Interviewer: The target is the HK97 gp10 family phage protein from Magnetovibrio blakemorei: MTMHLQEIKMPFLKNLNIAAEEAPNQQSPFDKAKSSLLSNLTHQLASAKAMVAGEAYFVTKMQTVEENGVNVRKPVKRPIRHWYWRDSTGAVRIAVRVSNKRIELAKGMTDIVVGNDKELPAVIKQVIDAVNAGELDKVIEDAVKARKTLKKAS

The starting minibinder is: MTVEQIYNELMAILADPKYPEAKKEAEEAMKQYNHFAKEAAKGDPEALEELEMLYDELDDMADYYEKLAQ

A model of the two together, with the target as the first chain:
Amino acid sequence: MTMHLQEIKMPFLKNLNIAAEEAPNQQSPFDKAKSSLLSNLTHQLASAKAMVAGEAYFVTKMQTVEENGVNVRKPVKRPIRHWYWRDSTGAVRIAVRVSNKRIELAKGMTDIVVGNDKELPAVIKQVIDAVNAGELDKVIEDAVKARKTLKKAS
Amino acid sequence: MTVEQIYNELMAILADPKYPEAKKEAEEAMKQYNHFAKEAAKGDPEALEELEMLYDELDDMADYYEKLAQ
């Protein structure tokens, strides 16, 4: 229940159901992991498109730097860690990462074999579509649970 | 950017009390990072992979909460 200051009427407050400010709703570990996965896939797609075009790709991050005795946040450009590489046969592969671990898309199988690097953007777009369609939800849940177990053991 | 710079940016965002669980997660991830940094200094090659994982985890958290705080 949200309370508007102009609507507070004293002395009648005693008859109202008054509650503390509601704590901010935090997204579940699954929701955060899925959101981060989609964000990272978006960067991988843009990086793959840049690679095909013969261009470098950078993401922009905020970094605090000191200027004239005060801290100022400035944008900086950083390269990304590629989820794709060229395998021993020369074919391009990509592995999807959740919590920076390669996830199994099938039992014991983590890699998508793309082949020609010009096909990589289309493959990443298919992965994004699969995530949005919920096709990876179980794998994401399992990765989140596995990560939580590691944190408890430390 | 170093992991310390990422962590400081993240913790500045999470100083707002609306993310109490996120603050605990960030602190735990940084504690684990420091643990594996000590193990890597002893020459444990598996610790290096854990450091990369934790760096990216903190980086992902920073991106997520930066975007959410806008």
């Amino acid at each position: 229940m949200t309370m508007h200051l102009q609507e507070i009427k004293m002395p009648f407050l005693k008859n109202l159901n008054i509650a503390a400010e509601e704590a901010p709703n935090q997204q579940s570990p699954f929701d955060k992991a899925k959101s981060s996965l989609l964000s990272n896939l978006t960067h991988q797609l843009a990086s793959a498109k840049a690679m095909v075009a013969g261009e470098a790709y950078f993401v922009t991050k905020m970094q605090t730097v000191e200027e004239n005795g005060v801290n100022v946040r400035k944008p900086v450009k950083r390269p990304i860690r590629h989820w794709y590489w060229r395998d021993s046969t020369g074919a391009v592969r990509i592995a999807v990462r959740v919590s920076n671990k390669r996830i199994e898309l099938a039992k014991g199988m983590t890699d998508i074999v793309v082949g020609n690097d010009k096909e990589l953007p289309a493959v990443i777009k298919q992965v994004i579509d699969a995530v949005n369609a919920g096709e990876l939800d179980k794998v994401i849940e399992d990765a989140v649970k596995a990560r939580k177990t590691l944190k408890k053991a430390s | 950017m170093t992991v310390e710079q990422i962590y400081n940016e993240l913790m500045a965002i999470l100083a707002d009390p609306k993310y109490p669980e996120a603050k605990k997660e960030a602190e735990e991830a940084m504690k684990q990072y420091n643990h594996f940094a000590k193990e890597a200094a002893k020459g444990d090659p598996e610790a290096l992979e854990e450091l990369e994982m934790l760096y990216d985890e903190l980086d992902d958290m920073a991106d997520y909460y930066e975007k959410l705080a806008q």

All structures and binding verdicts here are computed, not measured.

Would Glu9→Asp with Glu28→Leu in the binder be a gain or a loss for binding?

Designer: A predicted gain, so this candidate becomes the reference, the design we build on. In helix 1, the shorter Asp9 keeps the hydrogen bonds to target Thr64 and the salt bridge to Arg73. In helix 2, Leu28 rests against target Lys151, which the glutamate only grazed. Leucine suits lysine's hydrocarbon stem, but either mutation could be responsible.

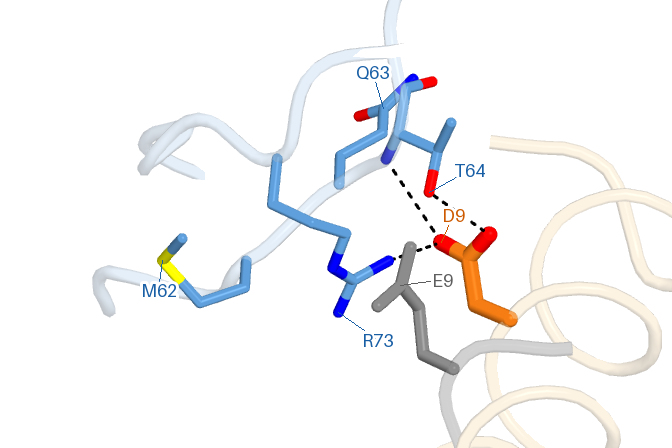
Glu9→Asp, with the old side chain gray, the new one orange, and target residues including Thr64 and Arg73 blue. The close-ups each come from a single predicted structure, whose polar contacts are dashed; the description keeps to bonds found in a majority of the models.

Interviewer: Does Tyr64→Ser strengthen binding?

Designer: No, predicted binding stays about the same, and the reference stands. This helix 3 tyrosine only brushes target Gln27, and serine makes no lasting contact, so the ring seems to contribute little here.

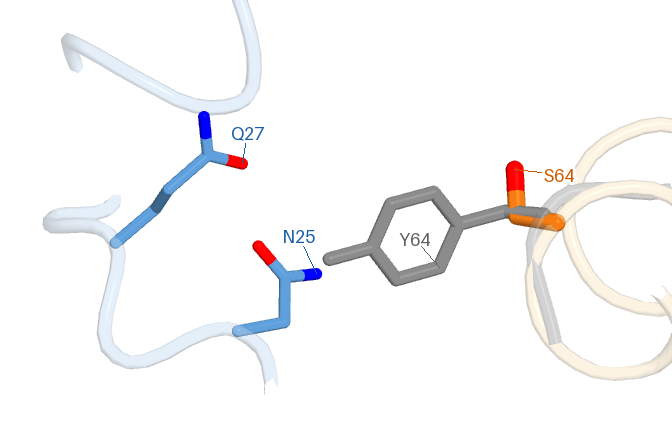
Tyr64→Ser beside target Asn25 and Gln27.

Interviewer: Is Glu52→Trp worth synthesizing for tighter binding?

Designer: No, it is predicted to bind worse. Tryptophan in helix 3 still lies against target Arg81 but loses the glutamate's salt bridge. Packing apparently cannot replace that charge pairing.

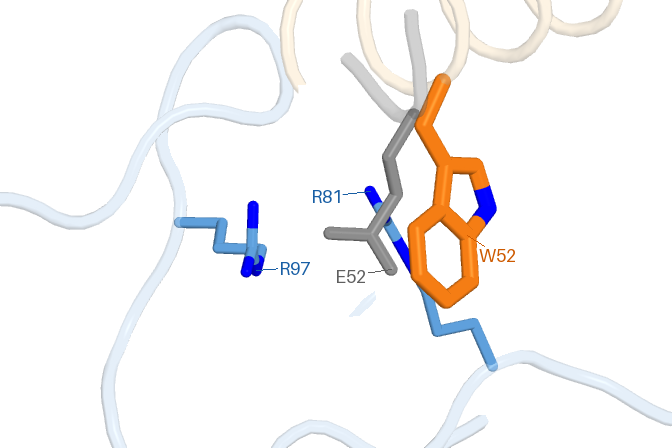
Glu52→Trp beside target Arg81 and Arg97.

Interviewer: Would Glu50→Ile with Glu66→Gly be a gain or a loss?

Designer: Neither, by prediction, so both helix 3 glutamates stay. Ile50 reaches target Leu150, where Glu50 had no stable partner. Gly66 gives up the salt bridge to target Arg73 and most of the contact with Met62. The effects may cancel, or both may be small.

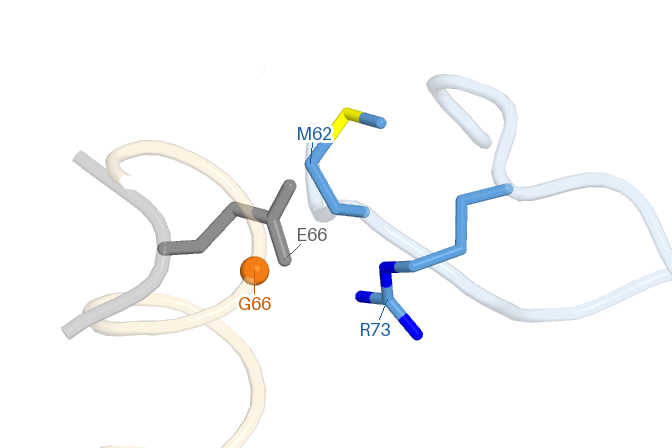
Glu66→Gly beside target Met62 and Arg73.

Interviewer: Does Asp56→Phe with Tyr64→Phe strengthen binding?

Designer: No, modelled binding gets weaker. In helix 3, Phe56 still touches target Arg81 and Asn100, and its backbone hydrogen-bonds to the latter, but the salt bridge to Arg81 disappears. Binder position 64 skims target Gln27 either way, making the lost charge the likelier cause.

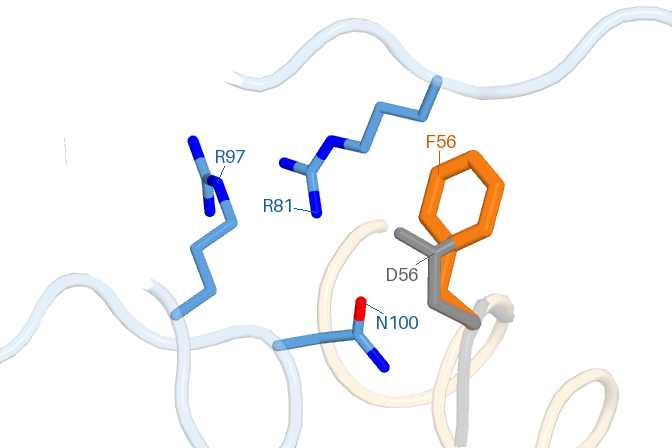
Asp56→Phe beside target Arg81, Arg97 and Asn100.

Interviewer: Is a candidate with Gln32→Ile and Asp59→Glu worth making?

Designer: No, it is expected to bind far worse. In the reference, Gln32 in helix 2 hydrogen-bonds to target Ser154, and Asp59 in helix 3 bridges target Lys61 and Arg78. Isoleucine's side chain cannot hydrogen-bond, and glutamate carries its charge farther out. The candidate cannot be placed reliably on the target, so the cause remains open.

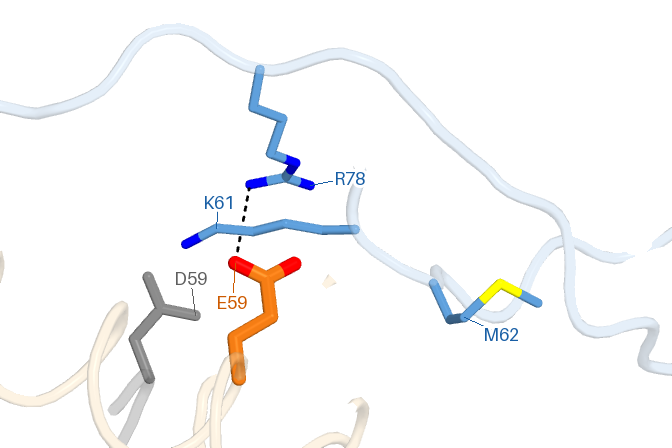
Asp59→Glu beside target Lys61, Met62 and Arg78.

Interviewer: Would Met53→Glu be a gain or a loss?

Designer: A computed gain, and it joins the reference. Methionine in helix 3 simply leaned on target Asn100. Glutamate keeps that contact and adds salt bridges to target Arg97 and Lys101, while binder Glu49 also pairs with Arg97. An acid seems to match this basic patch better than a hydrophobic chain does.

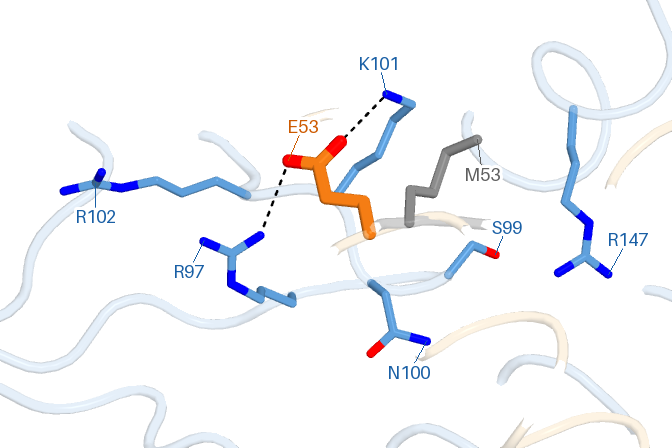
Met53→Glu beside target Arg97, Asn100 and Lys101.

Interviewer: Does Asp9→Glu with His35→Met tighten binding?

Designer: No, predicted binding weakens. Glu9 retains the bonds to target Thr64 and Arg73 and adds packing against Gln63 and Thr64. In helix 2, Met35 loses histidine's faint touch on target Ala153. These contacts do not clearly explain the decline.

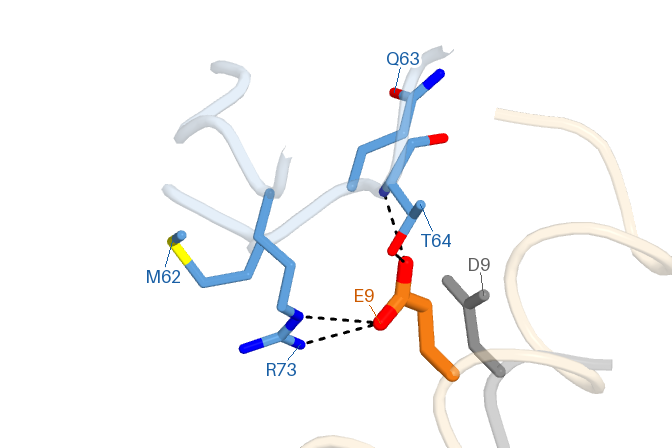
Asp9→Glu beside target Gln63, Thr64 and Arg73.

Interviewer: Is Glu25→Arg with Glu50→Gln worth synthesizing?

Designer: No, predicted binding is far worse, with no dependable bound arrangement. In the current reference, Glu25 in helix 2 pairs with target Lys32 and Arg147, and binder Glu50 with target Lys101. Reversing one charge and neutralizing the other plausibly trades attraction for repulsion, though their shares cannot be separated.

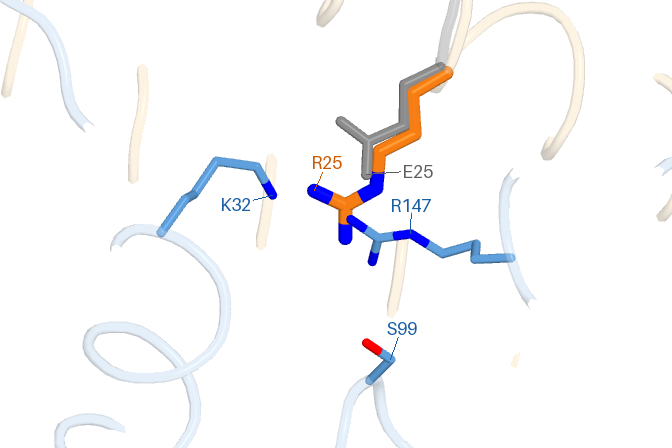
Glu25→Arg, laid onto the earlier design's pose, beside target Lys32 and Arg147.

Interviewer: Would Leu28→Tyr with Glu66→Leu be a gain or a loss?

Designer: A large predicted loss. Leu28 was touching target Lys148 and Leu150; tyrosine leaves Lys148, hydrogen-bonds to the Leu150 backbone and reaches Lys151 and Ser154. Binder Leu66 stays against target Met62 but cannot form a salt bridge with Arg73, which also loses its bridge to binder Asp9. Losing both pairings may outweigh the added packing.

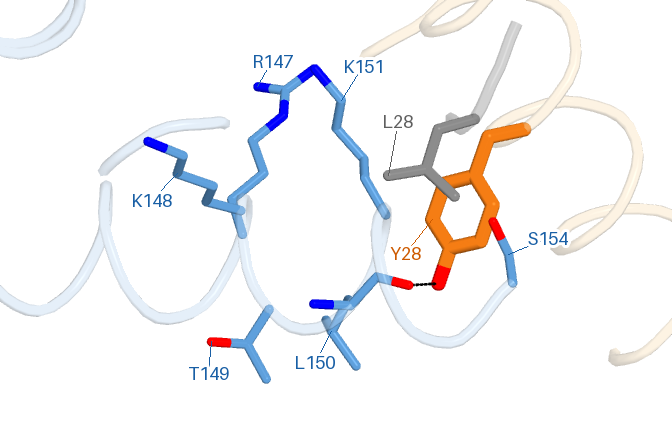
Leu28→Tyr beside target Lys148, Leu150, Lys151 and Ser154.

Interviewer: Does Glu25→Asp with Lys31→Glu strengthen binding?

Designer: Yes, in the prediction, and both enter the reference. Asp25 pairs with target Lys148 instead of Lys32 and Arg147, and binder Glu57 picks up Lys32. Also in helix 2, Lys31 grazed target Leu150, while Glu31 has no settled contact. The extra negative charge may help from a distance, but neither mutation is tested alone.

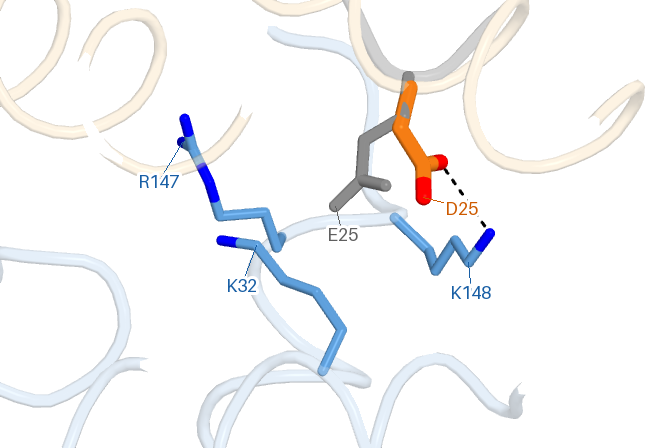
Glu25→Asp beside target Lys32, Arg147 and Lys148.

Interviewer: Is Glu66→Trp worth making?

Designer: No, it is expected to bind far worse. Tryptophan lies against target Met62 and Arg73 but forfeits the salt bridge to that arginine. Since glycine was tolerated here alongside Glu50→Ile, hydrophobic bulk may be part of the problem, beyond the missing charge.

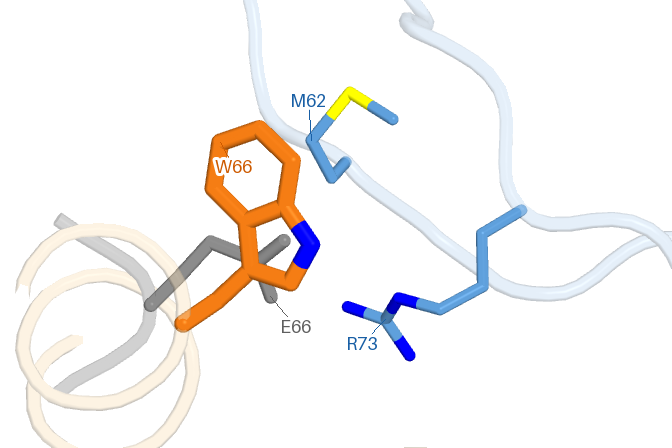
Glu66→Trp beside target Met62 and Arg73.

Interviewer: Would Asp59→Ser be a gain or a loss?

Designer: A large computed loss, leaving the binder's placement uncertain. Small, neutral serine cannot reproduce aspartate's salt bridges to target Lys61 and Arg78. As the only mutation, it points to Asp59 as an anchor.

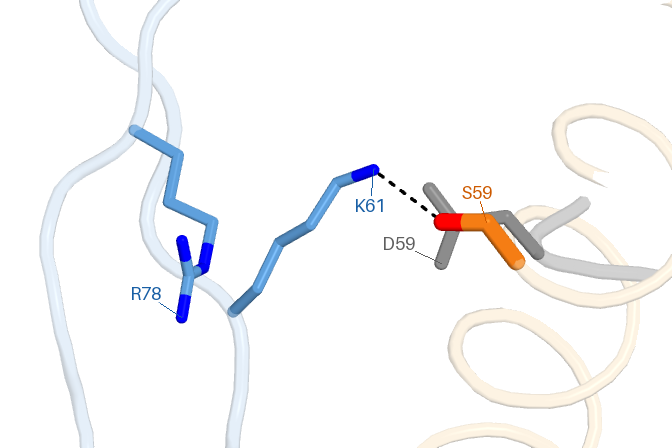
Asp59→Ser beside target Lys61 and Arg78.

Interviewer: Does His35→Met with Leu48→Ile strengthen binding?

Designer: No, modelled binding gets weaker. His35 now rests on target Ala153, and methionine loses that contact. Position 48 in helix 3 has no regular target partner either way. Both candidates carrying Met35 fare worse, which casts suspicion on it without isolating it.

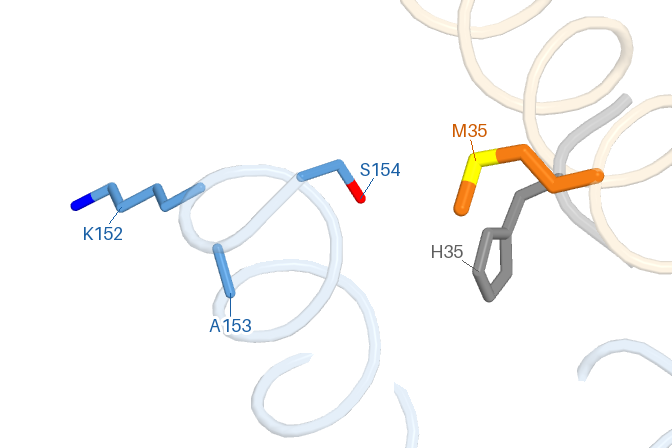
His35→Met beside target Lys152, Ala153 and Ser154.

Interviewer: Is Asp56→Glu with Tyr64→Phe worth synthesizing?

Designer: No, the prediction is weaker binding. Glu56 keeps its charge and its contacts with target Asn100, yet loses the salt bridge to Arg81, suggesting that length matters. Binder Tyr64 now sits against target Gln27, Lys32 and Ser35, whereas phenylalanine retains only Lys32, so both mutations may contribute.

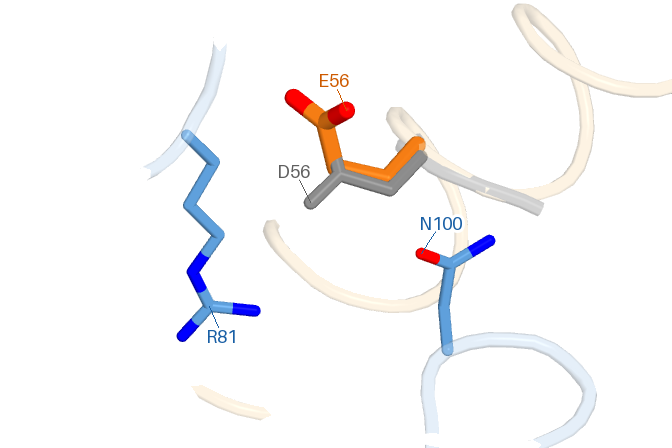
Asp56→Glu beside target Arg81 and Asn100.

Interviewer: Would Glu31→Asp with Asp59→Asn be a gain or a loss?

Designer: A large predicted loss, without a trustworthy bound structure. Glu31 had no steady contact to lose. Asparagine has nearly aspartate's shape but no charge for target Lys61 and Arg78, so, given the serine result, it is the likelier cause.

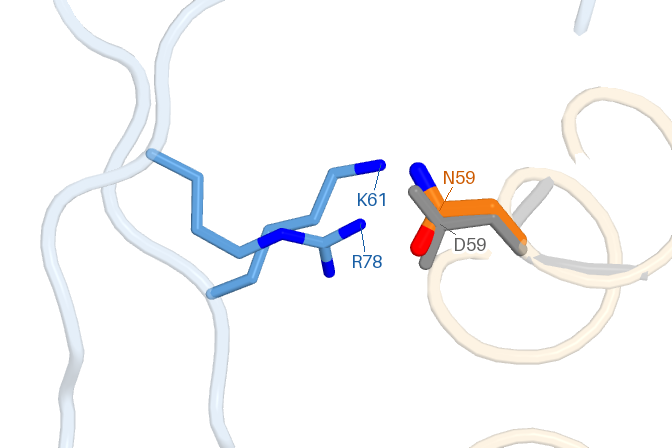
Asp59→Asn, laid onto the earlier design's pose, beside target Lys61 and Arg78.

Interviewer: Does Asp60→Tyr strengthen binding?

Designer: No, computed binding gets far weaker. Asp60 in helix 3 hydrogen-bonds to target Asn40 and Asn100. Tyrosine instead bonds to target Gln27 and presses against Lys32, Ser35 and Ser36. The binder shifts, and its Glu53 loses hold of target Lys101, suggesting that the ring does not fit the original arrangement.

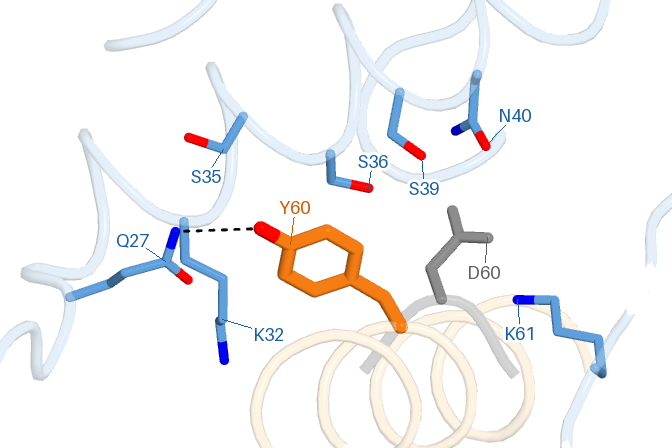
Asp60→Tyr beside target Gln27, Lys32, Ser35, Ser36 and Asn40.

Interviewer: Which design is best overall?

Designer: The one carrying Glu9→Asp, Glu25→Asp, Glu28→Leu, Lys31→Glu and Met53→Glu, predicted to bind far better than the start: MTVEQIYNDLMAILADPKYPEAKKDAELAMEQYNHFAKEAAKGDPEALEELEELYDELDDMADYYEKLAQ

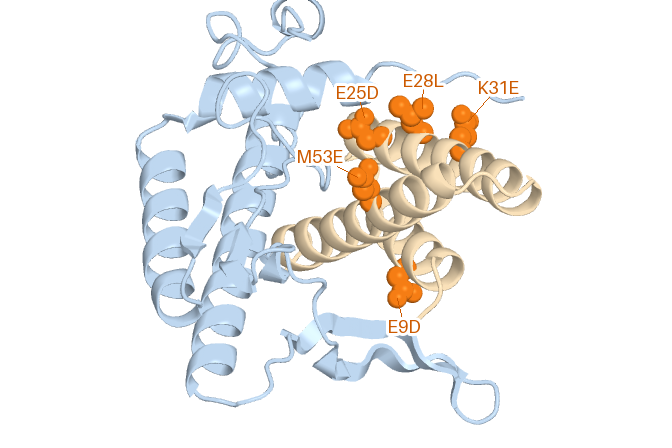
The final complex, with the target pale blue, the binder pale orange, and side chains that differ from the start as orange spheres.

Interviewer: What does this target want from a binder?

Designer: The predictions favor acids placed to meet its lysines and arginines, especially along binder helix 3. Single mutations support Asp59 facing target Lys61 and Arg78, Glu53 facing Arg97 and Lys101, Glu52 facing Arg81, and Glu66 facing Arg73. They also favor compact Asp60 for hydrogen bonds to target Asn40 and Asn100.

With less certainty, paired mutations favor binder aspartates at 9, 25 and 56, leucine at 28 against target Leu150, glutamate at 31 and histidine at 35.

The predictions argue against bulky hydrophobic replacements for the acids at 52, 56, 60 and 66, against neutralizing 59, and probably against a positive charge at 25. Even lengthening aspartate to glutamate at 56 or 59 looks risky, so an acid's reach appears to matter along with its charge.